The target was the bacterial peptide methionine sulfoxide reductase MsrA.

Target sequence: MEKEAIFAGGCFWCIEAAFVDMEGVLEVTSGYTDHYEAVKVVYDPDKVAYEKLLERFWQQIDPTDPNGQFADVGPQYRTAIFYADDAQKRAAEKSRDELDRSGKFEEPIVTEILPVGEFYPAEDYHQEYYRKNPTHYKLYKAGSGREGYIKKTWGKD

Starting minibinder sequence: MTEEEERRVEARLAKIRAVKAAFDEYKRRNPDDSDDYRHFDAFLRERIEALQRRLRALREARREAQ

This is the structural model for those sequences.
Amino acid sequence: MEKEAIFAGGCFWCIEAAFVDMEGVLEVTSGYTDHYEAVKVVYDPDKVAYEKLLERFWQQIDPTDPNGQFADVGPQYRTAIFYADDAQKRAAEKSRDELDRSGKFEEPIVTEILPVGEFYPAEDYHQEYYRKNPTHYKLYKAGSGREGYIKKTWGKD
Amino acid sequence: MTEEEERRVEARLAKIRAVKAAFDEYKRRNPDDSDDYRHFDAFLRERIEALQRRLRALREARREAQ
Repeated sequence: MEKEAIFAGGCFWCIEAAFVDMEGVLEVTSGYTDHYEAVKVVYDPDKVAYEKLLERFWQQIDPTDPNGQFADVGPQYRTAIFYADDAQKRAAEKSRDELDRSGKFEEPIVTEILPVGEFYPAEDYHQEYYRKNPTHYKLYKAGSGREGYIKKTWGKD
Repeated sequence: MTEEEERRVEARLAKIRAVKAAFDEYKRRNPDDSDDYRHFDAFLRERIEALQRRLRALREARREAQ
């Protein structure tokens, strides 16, 4: 049975792109929940575990930034994981605790773990922006500082 | 660490201004009347404006704390 995971990691163009090629991910939609830019990931739990989605998510964000993500400043660009059930909540909390204990970051992890609410898809031109406008997308991802951050922190995109 | 955040925001602003300049040059070399150019231009301008507001707020807060 298909499941849904919702993540806020700043600019949803970049977060959507991070999930679209994962085996077991069936659909990724950029949109809004509460005041956050977010993505909704529809996945087959028999092909990809929620924990693998969490690993991918942590690799895309600066989890210590309370004011936004890279060049995206504002409350809608804060990082969050929205859980749909107790299993997702516990997995998200466990992954955050493990990352915090790892010593990888000099500042505390501030990514929120929140219950899922209503999700509102963004306008069509936002969907699959990395594919529809690859030059614009690459220019922004590099110029915003996200690409360099990912390389410095994780060694690769 | 208001001073560190201020420097970080200044660096981000400089990078996005460089992206905007590169895109303006790209548009001159590749003229197009598509909505995609208009959307991306607006997107970059919005980020520049937001970073400028954040920077002004950080500088104001530091002055008030002195």

All structures and effects on binding described here were computational predictions rather than measurements.

Mutating glutamate 5 to histidine and isoleucine 16 to valine gave a binder likely on par with the template, initially the starting design. In the binder's first helix, Glu5 had grazed target Asn67, whereas His5 made no persistent contact. Ile16 had packed against target Ala71, Tyr140 and Ser144, while the shorter valine only brushed Ala71. Neither mutation was kept.

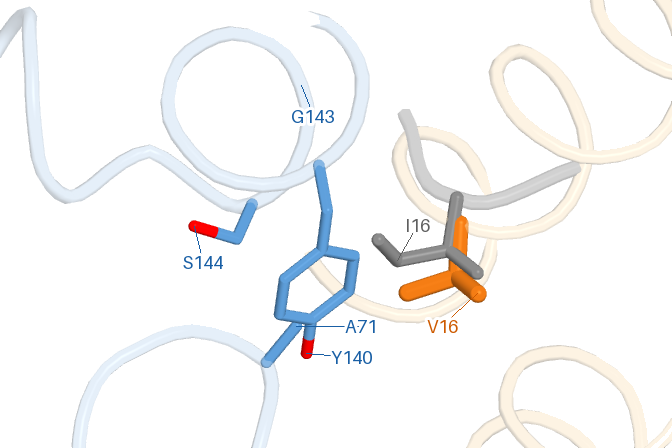
Isoleucine 16 to valine near Ala71, Tyr140 and Ser144, with the old side chain in gray, the new in orange and target residues in blue. In every panel, a dashed line is a polar contact in that particular model; the discussion ignores those that don't recur across predictions.

When aspartate 36 to glutamate was introduced into the second helix, predicted affinity held. Asp36 had rested against target Asn133; the longer glutamate only skimmed Asn133 and His136, and binder Tyr26 lost contact with target Thr135. These contacts appeared dispensable, and the template was unchanged.

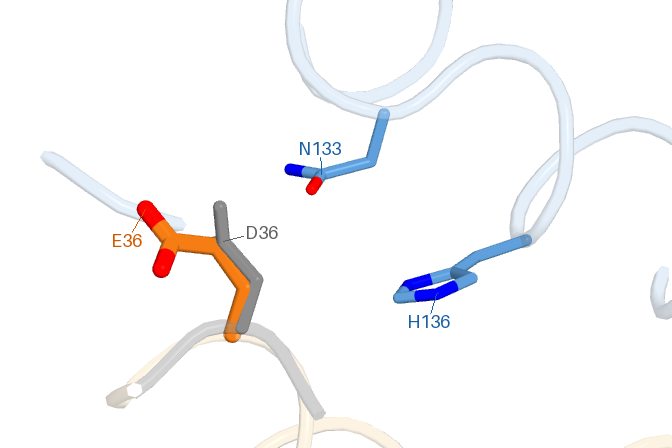
Aspartate 36 to glutamate, with target Asn133 and His136.

With methionine 1 to phenylalanine, isoleucine 16 to tyrosine, phenylalanine 23 to tyrosine and histidine 39 to tyrosine, modelled binding deteriorated sharply. No reliable complex was obtained. Met1 had made no lasting contact, while Phe23 and His39 had lain against target His136 and Tyr125, respectively. Tyrosine may have been too bulky for the space Ile16 filled beside target Ala71 and Tyr140, but its effect was not isolated.

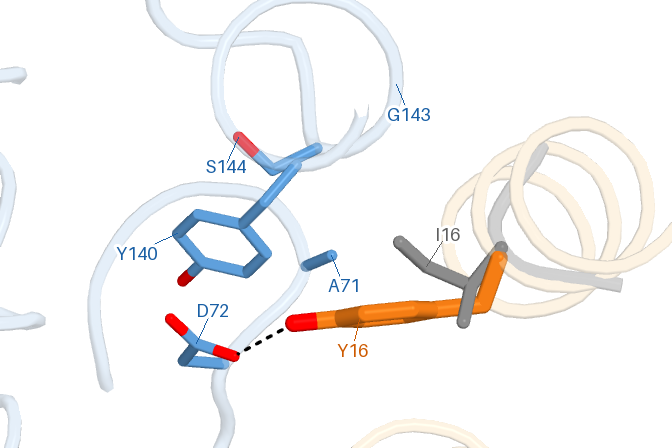
Isoleucine 16 to tyrosine, with target Ala71, Tyr140 and Ser144.

The predicted consequence of lysine 15 to arginine, phenylalanine 23 to tyrosine, leucine 51 to valine and arginine 54 to lysine was a loss in complex formation. Arg15 reached target Ser144, where lysine had only grazed Gly143. Tyr23 stayed on target His136, and Val51 and Lys54 on Val73. However, binder Ile16, Asp36 and Phe43 lost their respective contacts with target Ser144, Asn133 and Cys11, suggesting a looser fit that could not be assigned to one mutation.

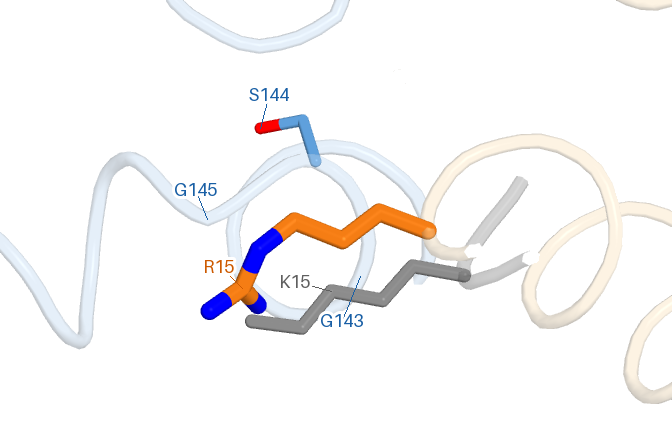
Lysine 15 to arginine, with target Gly143, Ser144 and Gly145.

The variant combining lysine 15 to glutamine, tyrosine 26 to tryptophan, histidine 39 to glutamine and arginine 47 to proline was predicted to bind far worse. Its placement on the target was uncertain. Arg47 had formed a salt bridge with target Asp72, hydrogen-bonded to Tyr77 and packed against Tyr140. Proline could supply neither charge nor a hydrogen-bond donor and tends to break helices, making it a plausible, though unproven, cause.

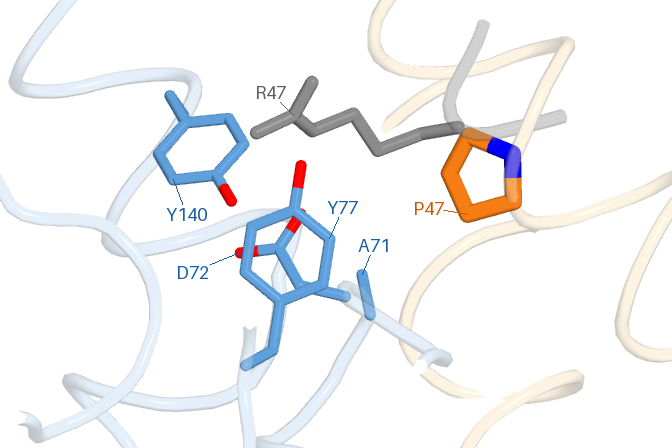
Arginine 47 to proline, with target Asp72, Tyr77 and Tyr140.

For arginine 12 to leucine with valine 19 to histidine, the computed strength of binding shrank greatly. No dependable binding mode emerged. Leucine could not reproduce the salt bridge from Arg12 to target Asp65 or its hydrogen bond to the Phe70 backbone. Histidine put a larger, polar ring where Val19 had fitted against target Leu139 and Gly143. Either change could have contributed.

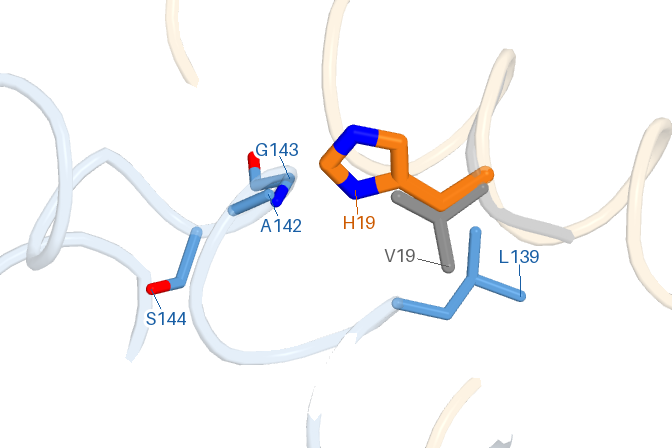
Valine 19 to histidine, superimposed on the template's pose, with target Leu139 and Gly143.

Glutamate 5 to arginine, arginine 12 to glutamine, phenylalanine 23 to leucine and phenylalanine 43 to leucine gave a likely much poorer binder than the template. The complex could not be modelled with confidence. The mutations removed the charge paired with target Asp65 and the aromatic rings lying on target His136 (Phe23) and on Cys11, Trp13 and Tyr140 (Phe43), perhaps weakening the hold of both helices.

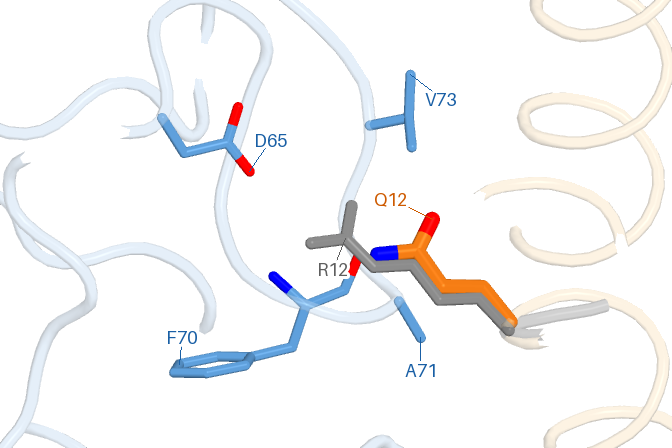
Arginine 12 to glutamine, superimposed on the template's pose, with target Asp65 and Phe70.

When lysine 15 to serine and leucine 51 to phenylalanine were introduced, predicted affinity fell. Ser15 gained a hydrogen bond to the backbone of target Gly143, and Phe51 reached Ala71 as well as Val73. Binder Arg12, however, lost its salt bridge to target Asp65, which may have outweighed those additions.

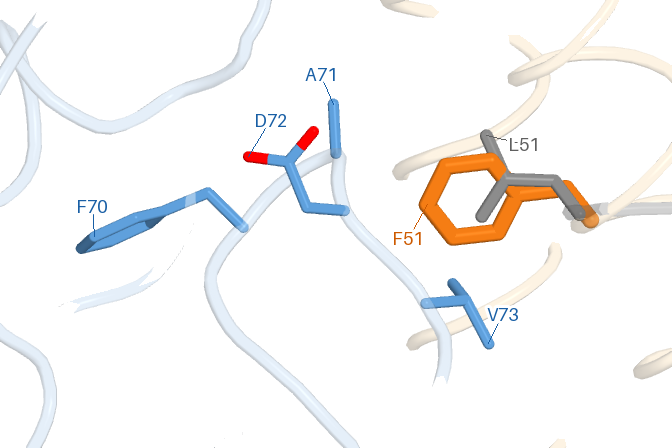
Leucine 51 to phenylalanine, with target Ala71 and Val73.

With phenylalanine 43 to alanine alone, modelled binding deteriorated severely. No credible complex remained. A methyl group could not cover the surface that the ring had occupied on target Cys11, Trp13 and Tyr140, which pointed to this second-helix position as a hydrophobic anchor.

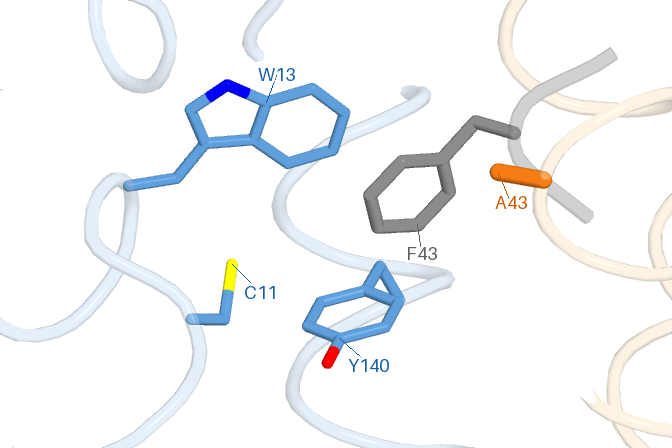
Phenylalanine 43 to alanine, with target Cys11, Trp13 and Tyr140.

For arginine 12 to alanine with lysine 15 to arginine, the predicted consequence was a gain in complex formation. Ala12 settled against target Ala71, and binder Arg8, a helical turn away, took over the salt bridge to Asp65. Arg15 packed against target Ser144 and Gly145, although binder Ile16, Tyr37 and Phe43 lost contact with target Ser144, His136 and Cys11, respectively. The small alanine may have made room for Arg8 in a way leucine and glutamine had not, but the two mutations were not separated. This variant became the template.

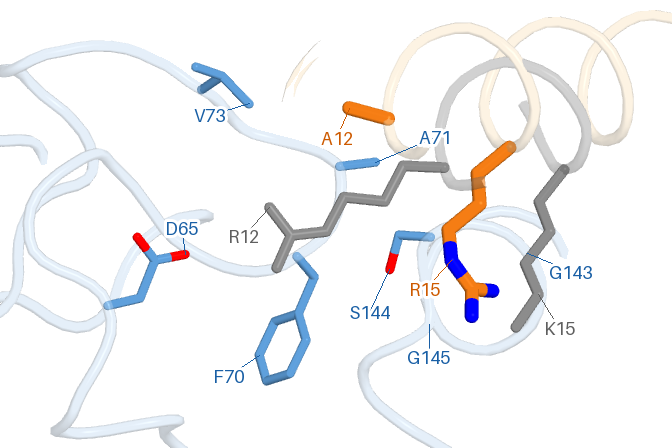
Arginine 12 to alanine and lysine 15 to arginine, with target Asp65, Ala71, Ser144 and Gly145.

The phenylalanine 23 to tryptophan variant was predicted to bind worse. Both rings packed against target His136 and Leu139, so the contacts did not explain the decline. The larger indole may have fitted less comfortably, and phenylalanine was retained.

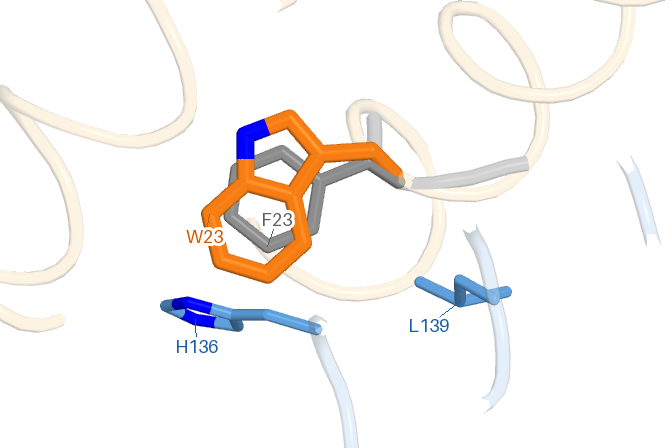
Phenylalanine 23 to tryptophan, with target His136 and Leu139.

For glutamate 5 to methionine, the computed strength of binding grew. Both side chains lay against target Asn67, but binder Val19 now reached target Tyr140 and binder Tyr37 regained His136. An uncharged, flexible side chain may have been better suited to a loop that also carried the acidic target Asp65. The mutation was carried into the template.

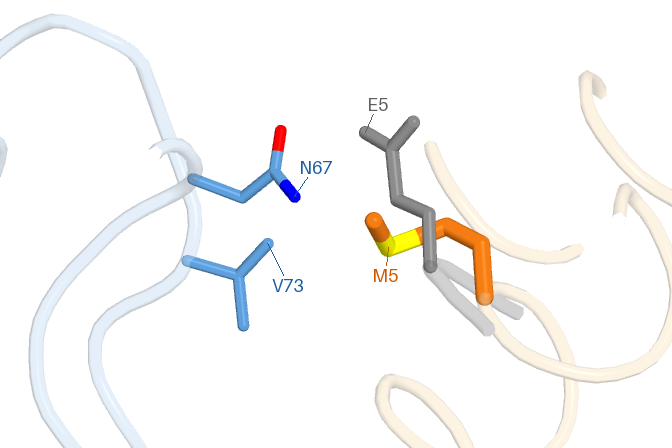
Glutamate 5 to methionine, with target Asn67 and Val73.

Phenylalanine 23 to serine left the binder likely level with the template. Serine scarcely reached target His136 and Leu139, and binder Tyr37 lost His136, while binder Ala22 picked up Leu139. That compensation may explain why the ring was dispensable here. The mutation was not adopted.

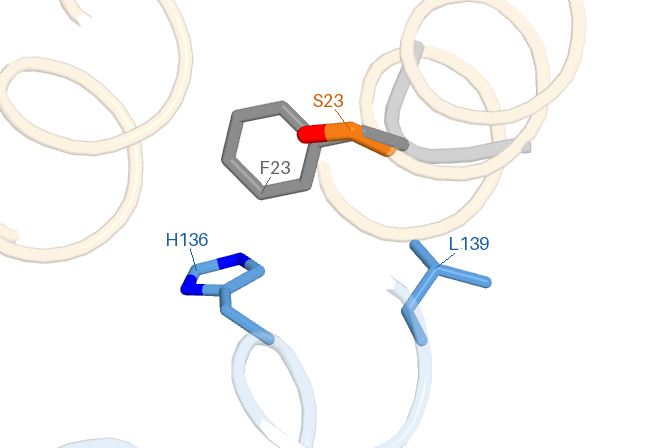
Phenylalanine 23 to serine, with target His136 and Leu139.

When phenylalanine 43 to methionine was introduced, predicted affinity dropped. Methionine preserved the packing on target Trp13 and Tyr140, but binder Arg15 lost a hydrogen bond to the target Gly143 backbone and binder Val19 lost target Leu139. Changing this anchor may have subtly shifted the other helix.

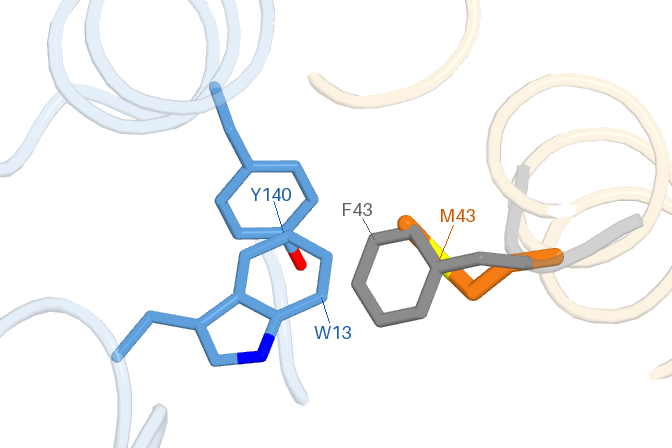
Phenylalanine 43 to methionine, with target Trp13 and Tyr140.

With valine 19 to isoleucine, histidine 39 to arginine, arginine 47 to lysine and arginine 54 to methionine, modelled binding improved. Ile19 kept target Tyr140 and Gly143 but not Leu139, Arg39 stayed on Tyr125, and Met54 offered a nonpolar partner to Val73. Lys47 preserved the salt bridge to target Asp72 and the hydrogen bond to Tyr77, while giving up arginine's links to target Glu37 and Tyr140. The contacts did not account for the gain, and no mutation could be credited individually. All four entered the template.

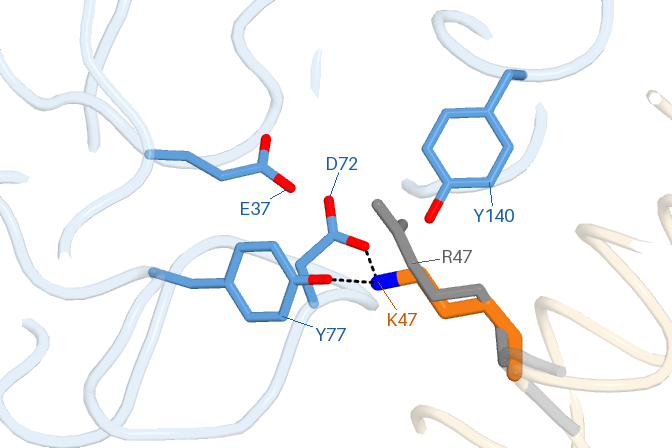
Arginine 47 to lysine, with target Glu37, Asp72, Tyr77 and Tyr140.

Phenylalanine 43 to methionine, introduced into this template, made no clear difference to predicted complex formation. Methionine again packed against target Trp13 and Tyr140, but now binder Arg15 gained a hydrogen bond to the target Ser144 backbone and binder Lys47 reached Tyr140. Tolerance of methionine thus seemed to depend on the surrounding residues. Phenylalanine was kept.

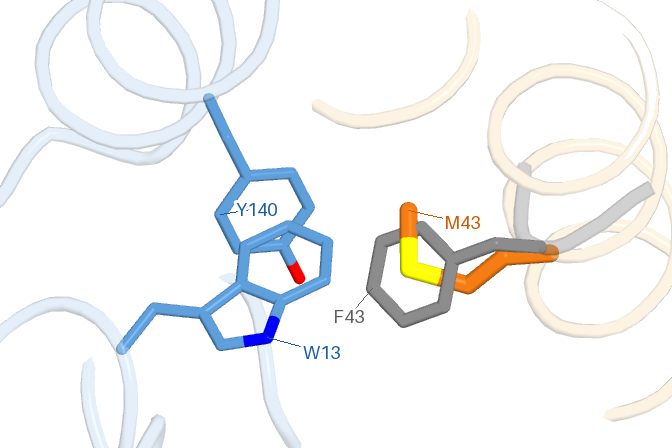
Phenylalanine 43 to methionine in the updated template, with target Trp13 and Tyr140.

The alanine 11 to threonine variant was predicted to bind no differently. Neither residue engaged the target consistently, as expected of a first-helix position outside the interface. The template was unchanged.

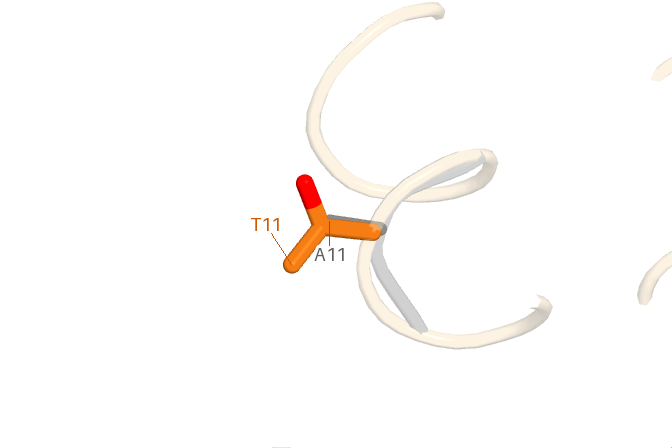
Alanine 11 to threonine, with no target residue near enough to be drawn.

For tyrosine 37 to aspartate, the computed strength of binding persisted. A hydrogen bond to target His136 replaced the ring's packing on that residue, and binder Arg8 lost contact with target Val73. The histidine apparently accepted either an aromatic or a polar partner, and tyrosine was retained.

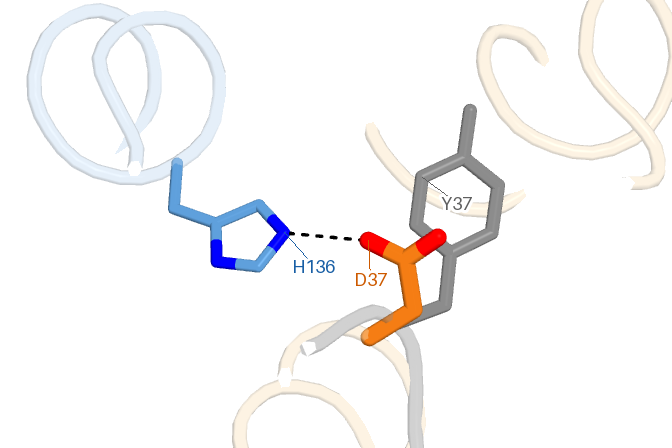
Tyrosine 37 to aspartate, with target His136.

Alanine 12 to valine, tyrosine 26 to threonine, phenylalanine 40 to tyrosine and leucine 51 to phenylalanine produced a likely far weaker binder. No trustworthy complex was found. Valine added bulk beside target Ala71, threonine removed the ring on Thr135, tyrosine brought a hydroxyl into the packing on Trp13 and His136, and phenylalanine enlarged the side chain on Val73. Crowding was plausible, but the responsible mutation was not identified.

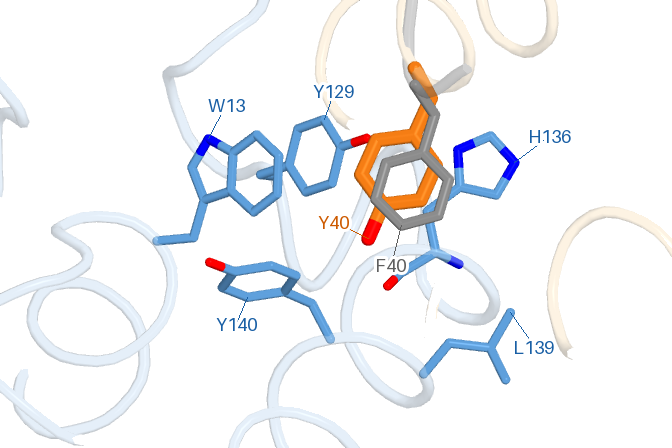
Phenylalanine 40 to tyrosine, superimposed on the template's pose, with target Trp13, His136 and Tyr140.

The best design overall carried glutamate 5 to methionine, arginine 12 to alanine, lysine 15 to arginine, valine 19 to isoleucine, histidine 39 to arginine, arginine 47 to lysine and arginine 54 to methionine. It was predicted to bind far better than the starting design, with a confidently modelled interface.

Final sequence: MTEEMERRVEAALARIRAIKAAFDEYKRRNPDDSDDYRRFDAFLREKIEALQRMLRALREARREAQ

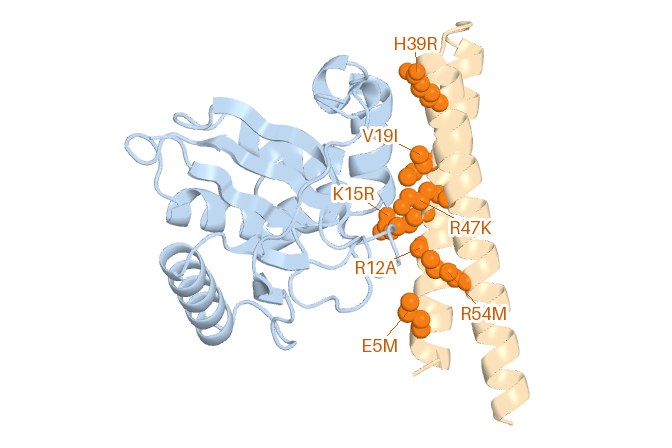
The final complex, with the target in pale blue, the binder in pale orange and side chains that differ from the start as orange spheres.

Taken together, the predictions favored a hydrophobic center on target Trp13, His136 and Tyr140, formed by binder Phe40, Phe43 and Leu44 and supported by aliphatic residues at positions 16 and 19. Position 43 needed a large nonpolar side chain, with phenylalanine more dependable than methionine. Positive charges flanked this center: Arg8 paired with target Asp65, and lysine or arginine at position 47 engaged target Asp72 and Tyr77. The preferred design also placed a small Ala12 against target Ala71, Arg15 against Gly143 and Ser144, Met5 against Asn67, and Leu51 and Met54 against Val73. Binder positions 11, 36 and 37 tolerated the changes tried, and position 23 tolerated serine.

The predictions argued most directly against alanine at position 43 and tryptophan at position 23. Evidence from combined mutations alone also cautioned against proline at position 47, bulky rings at positions 16, 19 and 51, a hydroxyl on Phe40, and leaving target Asp65 without a charged partner.